# Tuning a nanobody against a nucleotidyltransferase domain

The target is a nucleotidyltransferase domain-containing protein from Alphaproteobacteria: MPEPDLSLVREFKRRAEAALPGRIAKVVLYGSRARNDARPDSDWDVAVFVHGKPAAHEQDALSDIGFDLLMEVGEHIHPIALDTARAEEDSWFMETVRRDGRAA

The starting binder is a nanobody (VHH): EVQLVESGGGVVQPGGSLRLSCVASRITYIIEIVAWYRQTPGNQRDWLATIIGPDETFYADSVKGRFTVSRDNAKNTVYLQMNSLRPEDTALYYCRDMNEGYWGQGTLVTVSS

Folding the sequences together gives this model.
Amino acid sequence: MPEPDLSLVREFKRRAEAALPGRIAKVVLYGSRARNDARPDSDWDVAVFVHGKPAAHEQDALSDIGFDLLMEVGEHIHPIALDTARAEEDSWFMETVRRDGRAA
Amino acid sequence: EVQLVESGGGVVQPGGSLRLSCVASRITYIIEIVAWYRQTPGNQRDWLATIIGPDETFYADSVKGRFTVSRDNAKNTVYLQMNSLRPEDTALYYCRDMNEGYWGQGTLVTVSS
């Protein structure tokens, strides 16, 4: 299978780290883009693991970065902020991220 | 293939309330993380609220205190309760399954006198 192109997600991560200094532990592409079964117009699903419980203003900041990139390159990015402590949860969502995810 | 289905939109006067619902098209599909968005013409979909698991919730500042997201696990349904509605809340409202990226088709909310 071809590897997904992570250049967009790495730019997202760079901006996220600048906007939320010291908060970002890991940025992971998941969903159809990570599985390489996306259509050309598919969204980019991005899990943003932060240190401790995410705050609403952090989710807002990540969503704003997604909007900026939409306006710049036409790609829809949907970030979700998650406590990094959740990465090992026995849950359907975390299993999907561990199975399919691609760290940026 | 799973689709999400929003319902509960309609026309309401300012100060009014509406309750939106989001349900998966397959009864066995578990909606674990759901985000609500809204969209006005010519704009991107704006994030409003997220529910993770049974009760962990987050809200955008524009709706905090007015909107409440909840779920009924027995019905595998997520709700958005919208109170104190304003004309600027007029939009097409979407739920999104954050696991698999499924969207609903949207339900229209119009707030006008």

Residues are numbered sequentially along each chain, not by an antibody scheme. All structures and binding effects here are predicted by computation, and none is measured in a laboratory.

The site combines a strand surface (target His78 and Ile80), an aromatic pair (Trp92 and Phe93), an acidic patch (Asp43 and Asp45) and a stretch from Lys53 to Phe67. At the start, the binder's CDR1 lies on Ile80 and Phe93, CDR2 reaches Pro54 and Arg86, and CDR3 spans the acidic patch and the aromatic pair. Its framework meets target Gln59, Asp60 and Phe67.

Each variant is compared with its parent, the best design up to that point.

## 1. Gly101Arg

The Gly101Arg variant's predicted affinity for the target decreases. Binder Gly101, in CDR3, only grazes target Asp45. Arginine could in principle pair with that acid, but the variant yields no reliable binding pose. One possibility is that the long side chain lacks room. The parent stays.

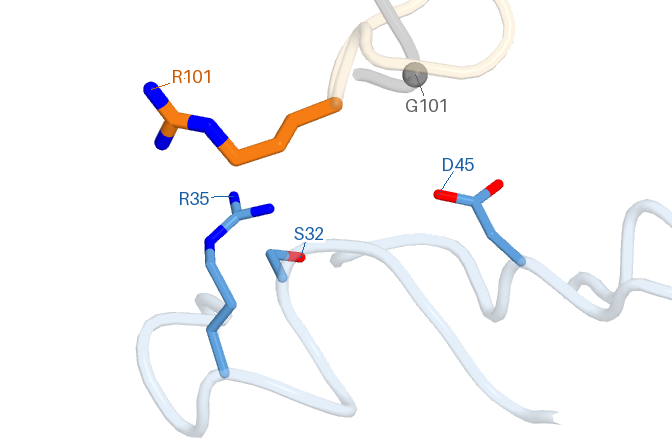
Gly101Arg laid onto the parent's pose near target Ser32, Arg35 and Asp45, with the old side chain gray, the new one orange and target residues blue. These views use one predicted model apiece and draw its polar contacts as dashes; the text counts only contacts that most of the models share.

## 2. Tyr59Ser

For Tyr59Ser, predicted binding to the target is higher. Both side chains at this CDR2 position hardly reach target Ala56, so direct contact does not explain the gain. The neighboring binder Phe58 now rests against target Gln59, which may reflect a small loop adjustment. This variant becomes the parent.

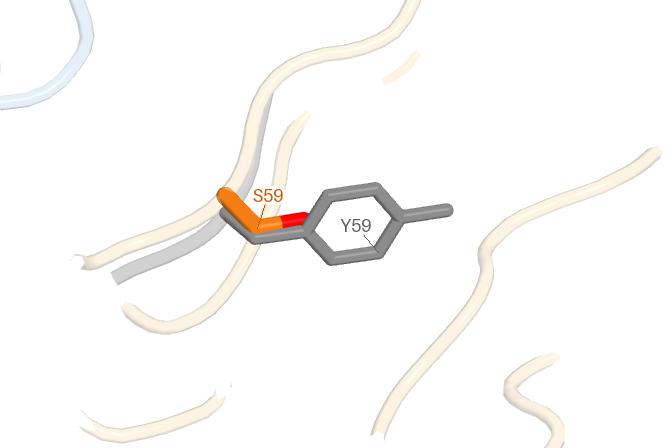
Tyr59Ser, with no target residue near enough to be drawn.

## 3. Gly101Ser

With Gly101Ser, modelled binding comes out about equal to the parent's. Serine makes no lasting target contact where glycine skimmed Asp45. Elsewhere, binder Glu32 and Tyr37 gain hydrogen bonds to the target's Trp92 backbone and His78, respectively, without net benefit. A small side chain seems tolerable here, but the parent keeps glycine.

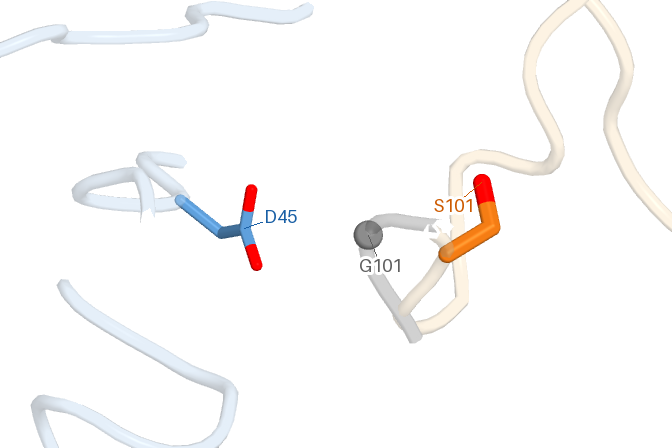
Gly101Ser beside target Asp45.

## 4. Ser59Trp

If the binder takes on Ser59Trp, its engagement with the target is predicted to be preserved. Tryptophan, like serine, only brushes target Ala56. Since such different sizes perform alike, serine's advantage over tyrosine is unlikely to be simple relief of crowding. Ser59 stays.

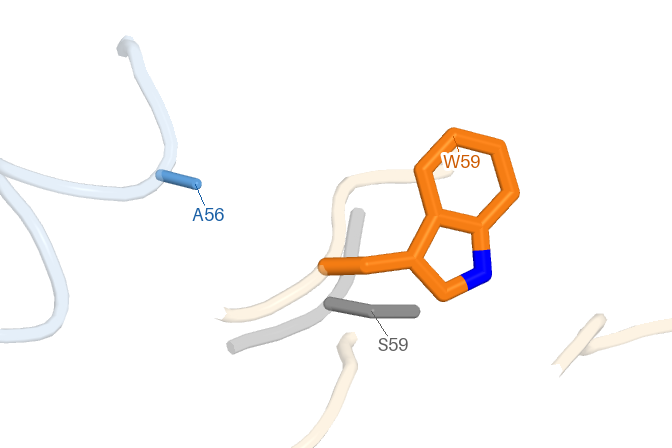
Ser59Trp beside target Ala56.

## 5. Ile33His

The Ile33His variant's predicted affinity decreases sharply. Binder Ile33, in CDR1, sits against target Ile80 and Phe93, and with histidine no dependable pose emerges. A flat, polar ring is probably a poor substitute for a branched hydrocarbon on this nonpolar patch. Ile33 is retained.

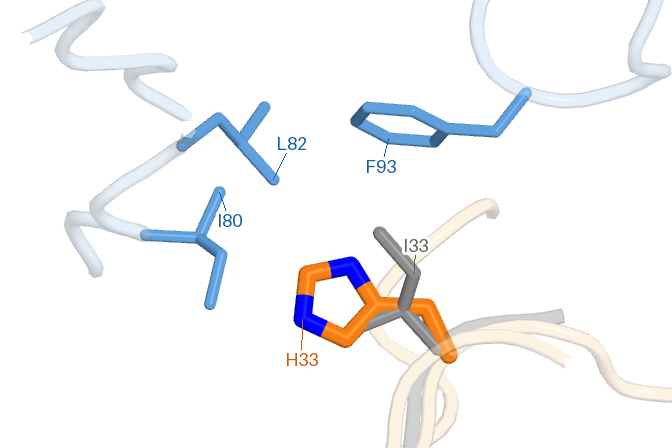
Ile33His laid onto the parent's pose near target Ile80, Leu82 and Phe93.

## 6. Asn99Ala

For Asn99Ala, computed binding is steady. In CDR3, asparagine leans on target Trp92 and Phe93, while alanine keeps only Phe93. Binder Asp61 also gains a backbone hydrogen bond to target Asp60. The asparagine amide appears dispensable, but removing it brings no advantage, so the parent stands.

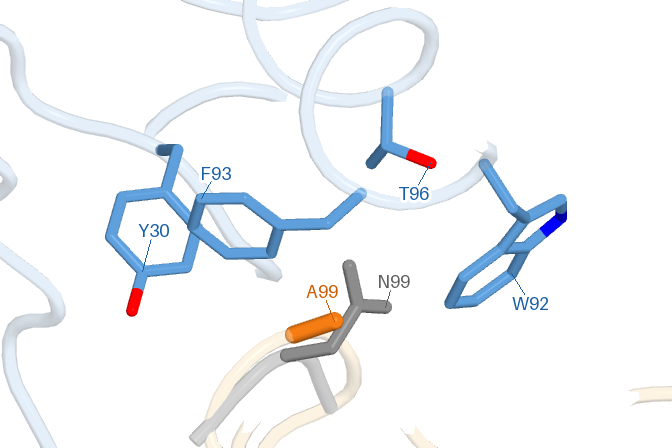
Asn99Ala with target Tyr30, Trp92, Phe93 and Thr96.

## 7. Phe58Leu

With Phe58Leu, predicted binding comes out much stronger than the parent's. The CDR2 phenylalanine lies against target Gln59, whereas leucine nestles against Pro54, Ala55 and Ala56. These small nonpolar residues plausibly suit a compact, branched side chain better than a broad, rigid ring. The new parent carries Tyr59Ser + Phe58Leu.

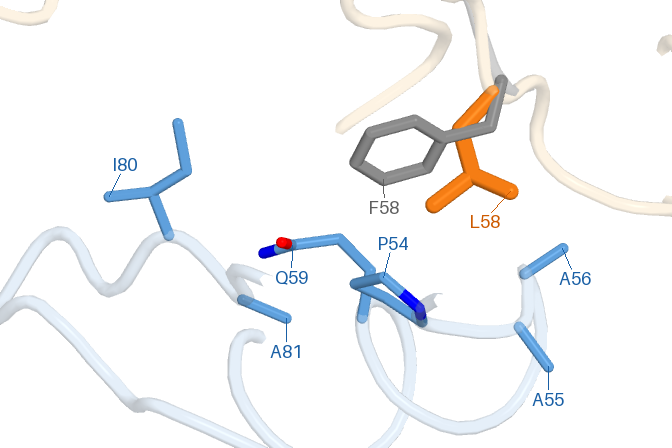
Phe58Leu with target Pro54, Ala55, Ala56, Gln59, Ile80 and Ala81.

## 8. Asn99Val

With Asn99Val in the binder, engagement is expected to be preserved. In this parent, asparagine touches only target Phe93. Valine reaches Trp92 too, and binder Glu32 gains a hydrogen bond to target Ser91. Extra nonpolar contact at position 99 seems to count for little, and the mutation is not kept.

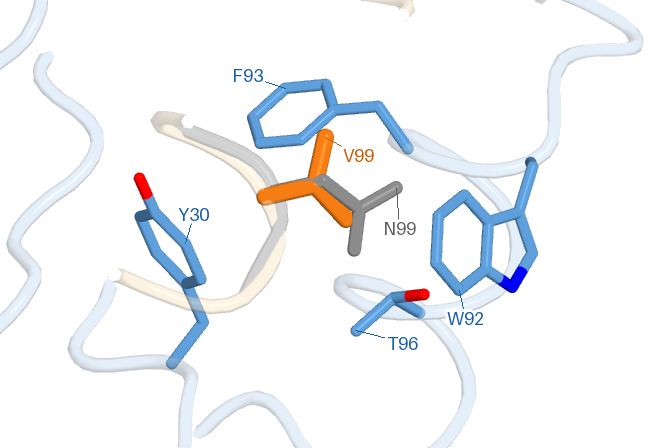
Asn99Val with target Tyr30, Trp92, Phe93 and Thr96.

## 9. Thr50Phe

The Thr50Phe variant's predicted affinity is maintained. The CDR2 threonine scarcely meets target Ile80, while phenylalanine presses against both Ile80 and Gln59. Binder Glu32 gains a hydrogen bond to target Ser91 but also approaches target Glu89, a like charge. These effects may offset one another. Thr50 stays.

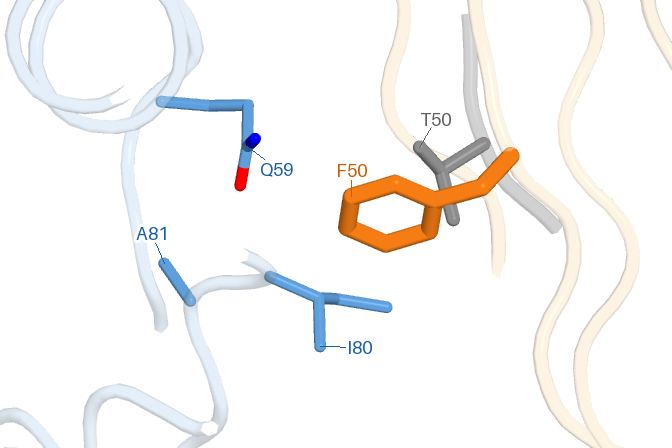
Thr50Phe with target Gln59, Ile80 and Ala81.

## 10. Met98Val

For Met98Val, modelled binding is lower. Both residues at this CDR3 position make a backbone hydrogen bond to target Tyr30 and touch Ile80. However, binder Ile33 loses contact with target Ile80, and binder Tyr29 with target Trp92, although binder Glu32 gains a bond to target Ser91. The shorter, stiffer valine may unsettle CDR1's packing. Met98 remains.

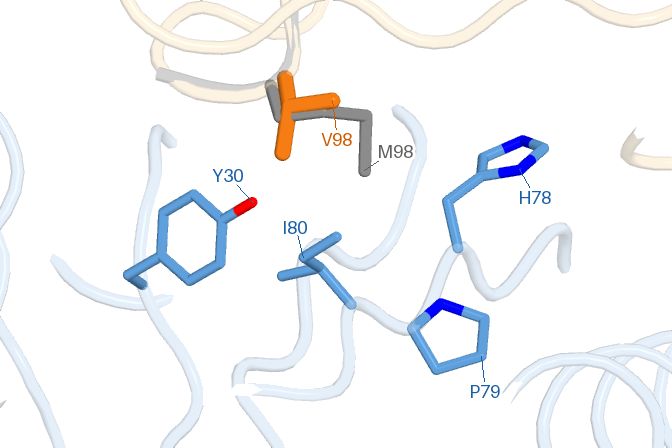
Met98Val with target Tyr30, His78, Pro79 and Ile80.

## 11. Asn99Lys

With Asn99Lys, predicted binding comes out about level with the parent's. Lysine extends asparagine's contact with target Phe93 to Trp92 and Thr96. Binder Ile52 gains target Leu82, while binder Tyr29 and Ile33 lose target Trp92 and Ile80, respectively. With alanine, valine and lysine all neutral, position 99 looks permissive. The parent is unchanged.

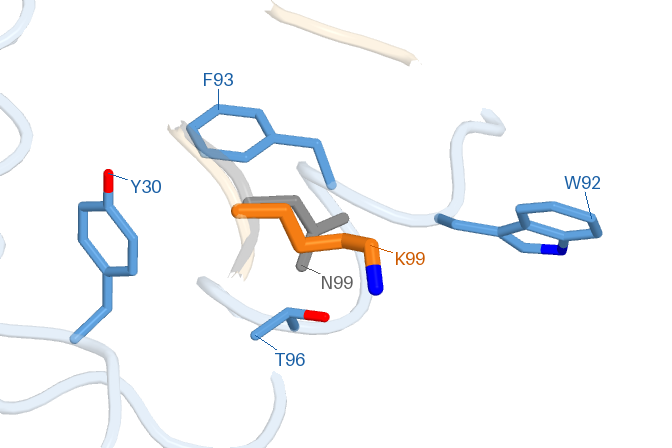
Asn99Lys with target Tyr30, Trp92, Phe93 and Thr96.

## 12. Arg96Asn

If the binder takes on Arg96Asn, its engagement is predicted to hold. The CDR3 arginine forms salt bridges with target Asp43 and Asp45 and lies against His78. Asparagine gives up the bridges, keeps the His78 contact and adds a hydrogen bond to it.

In the framework, binder Tyr37 bonds to target His78, while binder Arg45 and Trp47 reach target Phe67 and Ala56, respectively. These gains may compensate, or the bridges may be worth little, since pairing charges means stripping water from them. Arg96 stays.

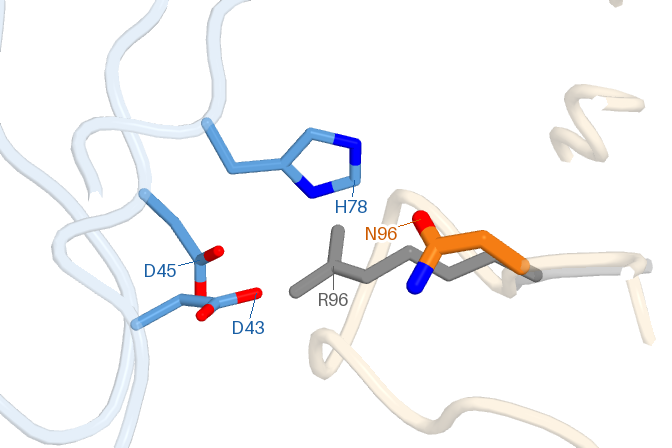
Arg96Asn with target Asp43, Asp45 and His78.

## 13. Ile33Leu

The Ile33Leu variant's computed affinity decreases. Leucine keeps the contacts with target Ile80 and Phe93 and adds Leu82. Binder Ile52 meanwhile gains target Pro54 and trades packing on target Arg86 for a backbone hydrogen bond. These contacts do not explain the decline, though together with the histidine result it suggests that isoleucine's exact shape matters. Ile33 is kept.

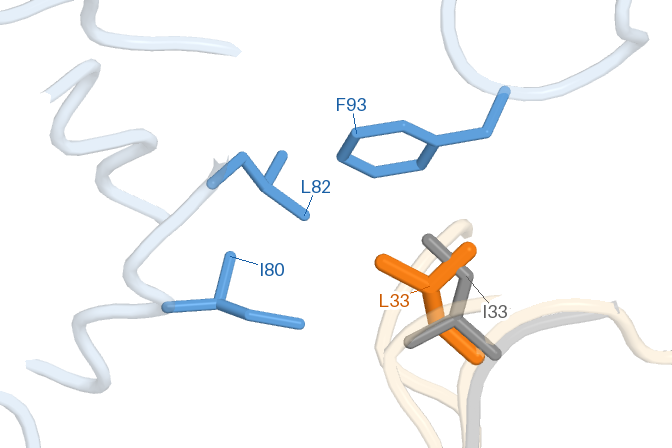
Ile33Leu with target Ile80, Leu82 and Phe93.

## 14. Arg96Pro

For Arg96Pro, predicted binding is higher. Proline loses the salt bridges to target Asp43 and Asp45 but still rests on His78. Binder Tyr37 now lies against target Phe67 and His78 and hydrogen-bonds to the latter, while binder Tyr29 and Ile52 lose their packing on target Trp92 and Arg86.

Asparagine also allows the Tyr37 hydrogen bond, without a gain, so proline's advantage may come from the added aromatic packing or from stiffening the base of CDR3. The parent now carries Tyr59Ser + Phe58Leu + Arg96Pro.

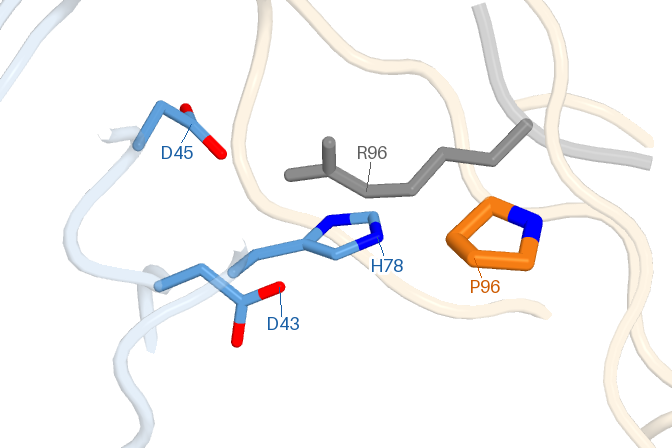
Arg96Pro with target Asp43, Asp45 and His78.

## 15. Gly101Leu

With Gly101Leu, modelled binding comes out far weaker than the parent's. Glycine skims target Asp43 and Asp45, whereas leucine pushes against Asp43 and His78. Despite new CDR2 contacts, binder Tyr37 and Arg45 both leave target Phe67, and binder Tyr102 leaves target Arg39. Bulk here probably wedges the surfaces apart, consistent with arginine being harmful and serine neutral. Gly101 stays.

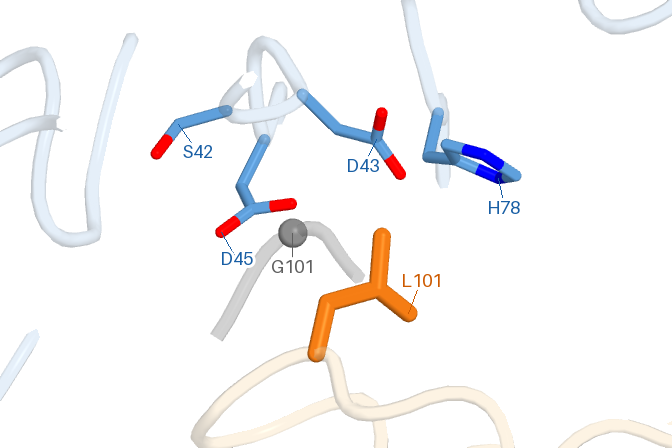
Gly101Leu with target Ser42, Asp43, Asp45 and His78.

## 16. Glu100Tyr

If the binder takes on Glu100Tyr, its engagement is expected to be impaired. Either residue at this CDR3 position makes only marginal contact with target Asp45, but the variant loses the hydrogen bond from binder Tyr37 to target His78. Glutamate pairs with target Arg35 in the starting model, so its charge may also help, although this parent lacks that bridge. Glu100 is retained.

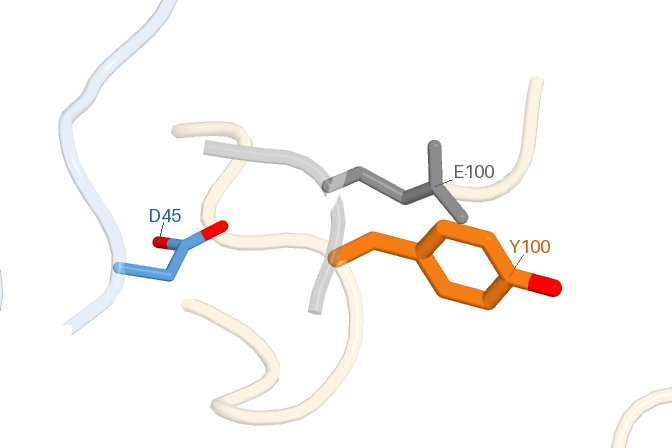
Glu100Tyr beside target Asp45.

## 17. Glu32Ile

The Glu32Ile variant's predicted affinity decreases steeply. The CDR1 glutamate lies against target Phe93 and hydrogen-bonds to its backbone. Isoleucine cannot make that bond and hardly reaches Trp92 or Phe93, and binder Asn99 also loses target Phe93. Despite the aromatic surroundings, this spot seems to need a hydrogen-bond acceptor. Glu32 stays.

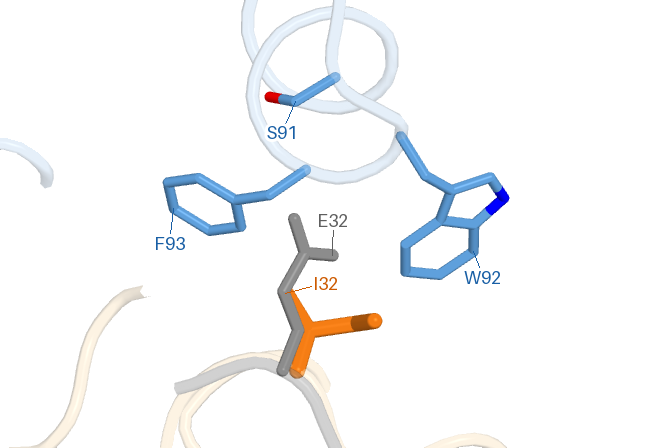
Glu32Ile with target Ser91, Trp92 and Phe93.

## 18. Tyr29His

For Tyr29His, computed binding is higher. In this parent, the CDR1 tyrosine has no persistent target contact, whereas histidine settles against target Trp92. Binder Glu32, Ile52 and Leu58 gain packing on target Ser91, Arg86 and Pro54, respectively, while binder Glu32 and Asn99 stop packing against target Phe93. The smaller ring may seat more easily beside the tryptophan. The mutation is kept.

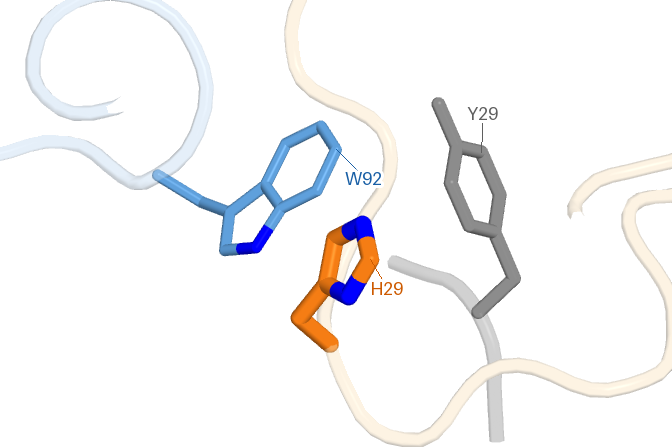
Tyr29His beside target Trp92, with the parent laid onto the new pose.

## The resulting design

The best design carries Tyr29His + Phe58Leu + Tyr59Ser + Arg96Pro. It is predicted to bind far more strongly than the starting nanobody, and its interface is modelled with confidence.

Its sequence is: EVQLVESGGGVVQPGGSLRLSCVASRITHIIEIVAWYRQTPGNQRDWLATIIGPDETLSADSVKGRFTVSRDNAKNTVYLQMNSLRPEDTALYYCPDMNEGYWGQGTLVTVSS

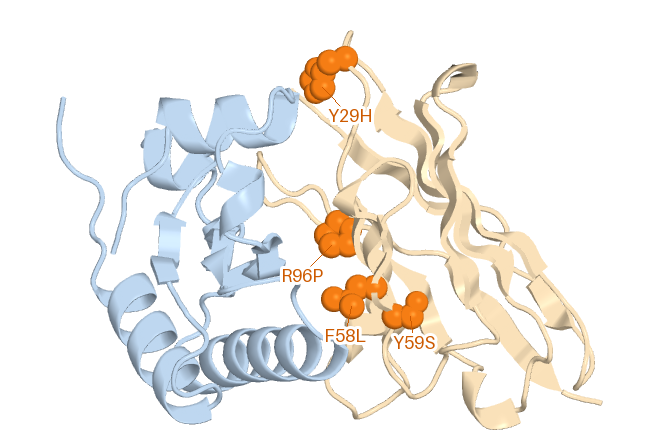
The final complex, with the target pale blue, the binder pale orange and the side chains that differ from the start as orange spheres.

## What this target wants from a binder

In CDR1, the predictions favor isoleucine at 33 against target Ile80 and Phe93, glutamate at 32 to bond with the backbone of target Trp92 and Phe93, and histidine at 29 against Trp92. In CDR2, they favor leucine at 58 on target Pro54, Ala55 and Ala56. Serine or tryptophan at 59 is preferred to tyrosine, for reasons the contacts leave unclear.

In CDR3, they favor proline at 96 against target His78, with framework Tyr37 covering target His78 and Phe67. Methionine suits position 98, and glutamate suits 100, where it pairs with target Arg35 in the final model. Position 101 is best kept small, and its glycine backbone bonds to target Asp43 and Asp45. Positions 50 and 99 tolerate the mutations tried without benefit.

The predictions argue against bulk at binder position 101, a nonpolar replacement at 32, histidine or even leucine at 33, valine at 98 and tyrosine at 100. The target's acidic patch does not appear to need a positive partner, and added contacts alone are a poor guide to predicted affinity.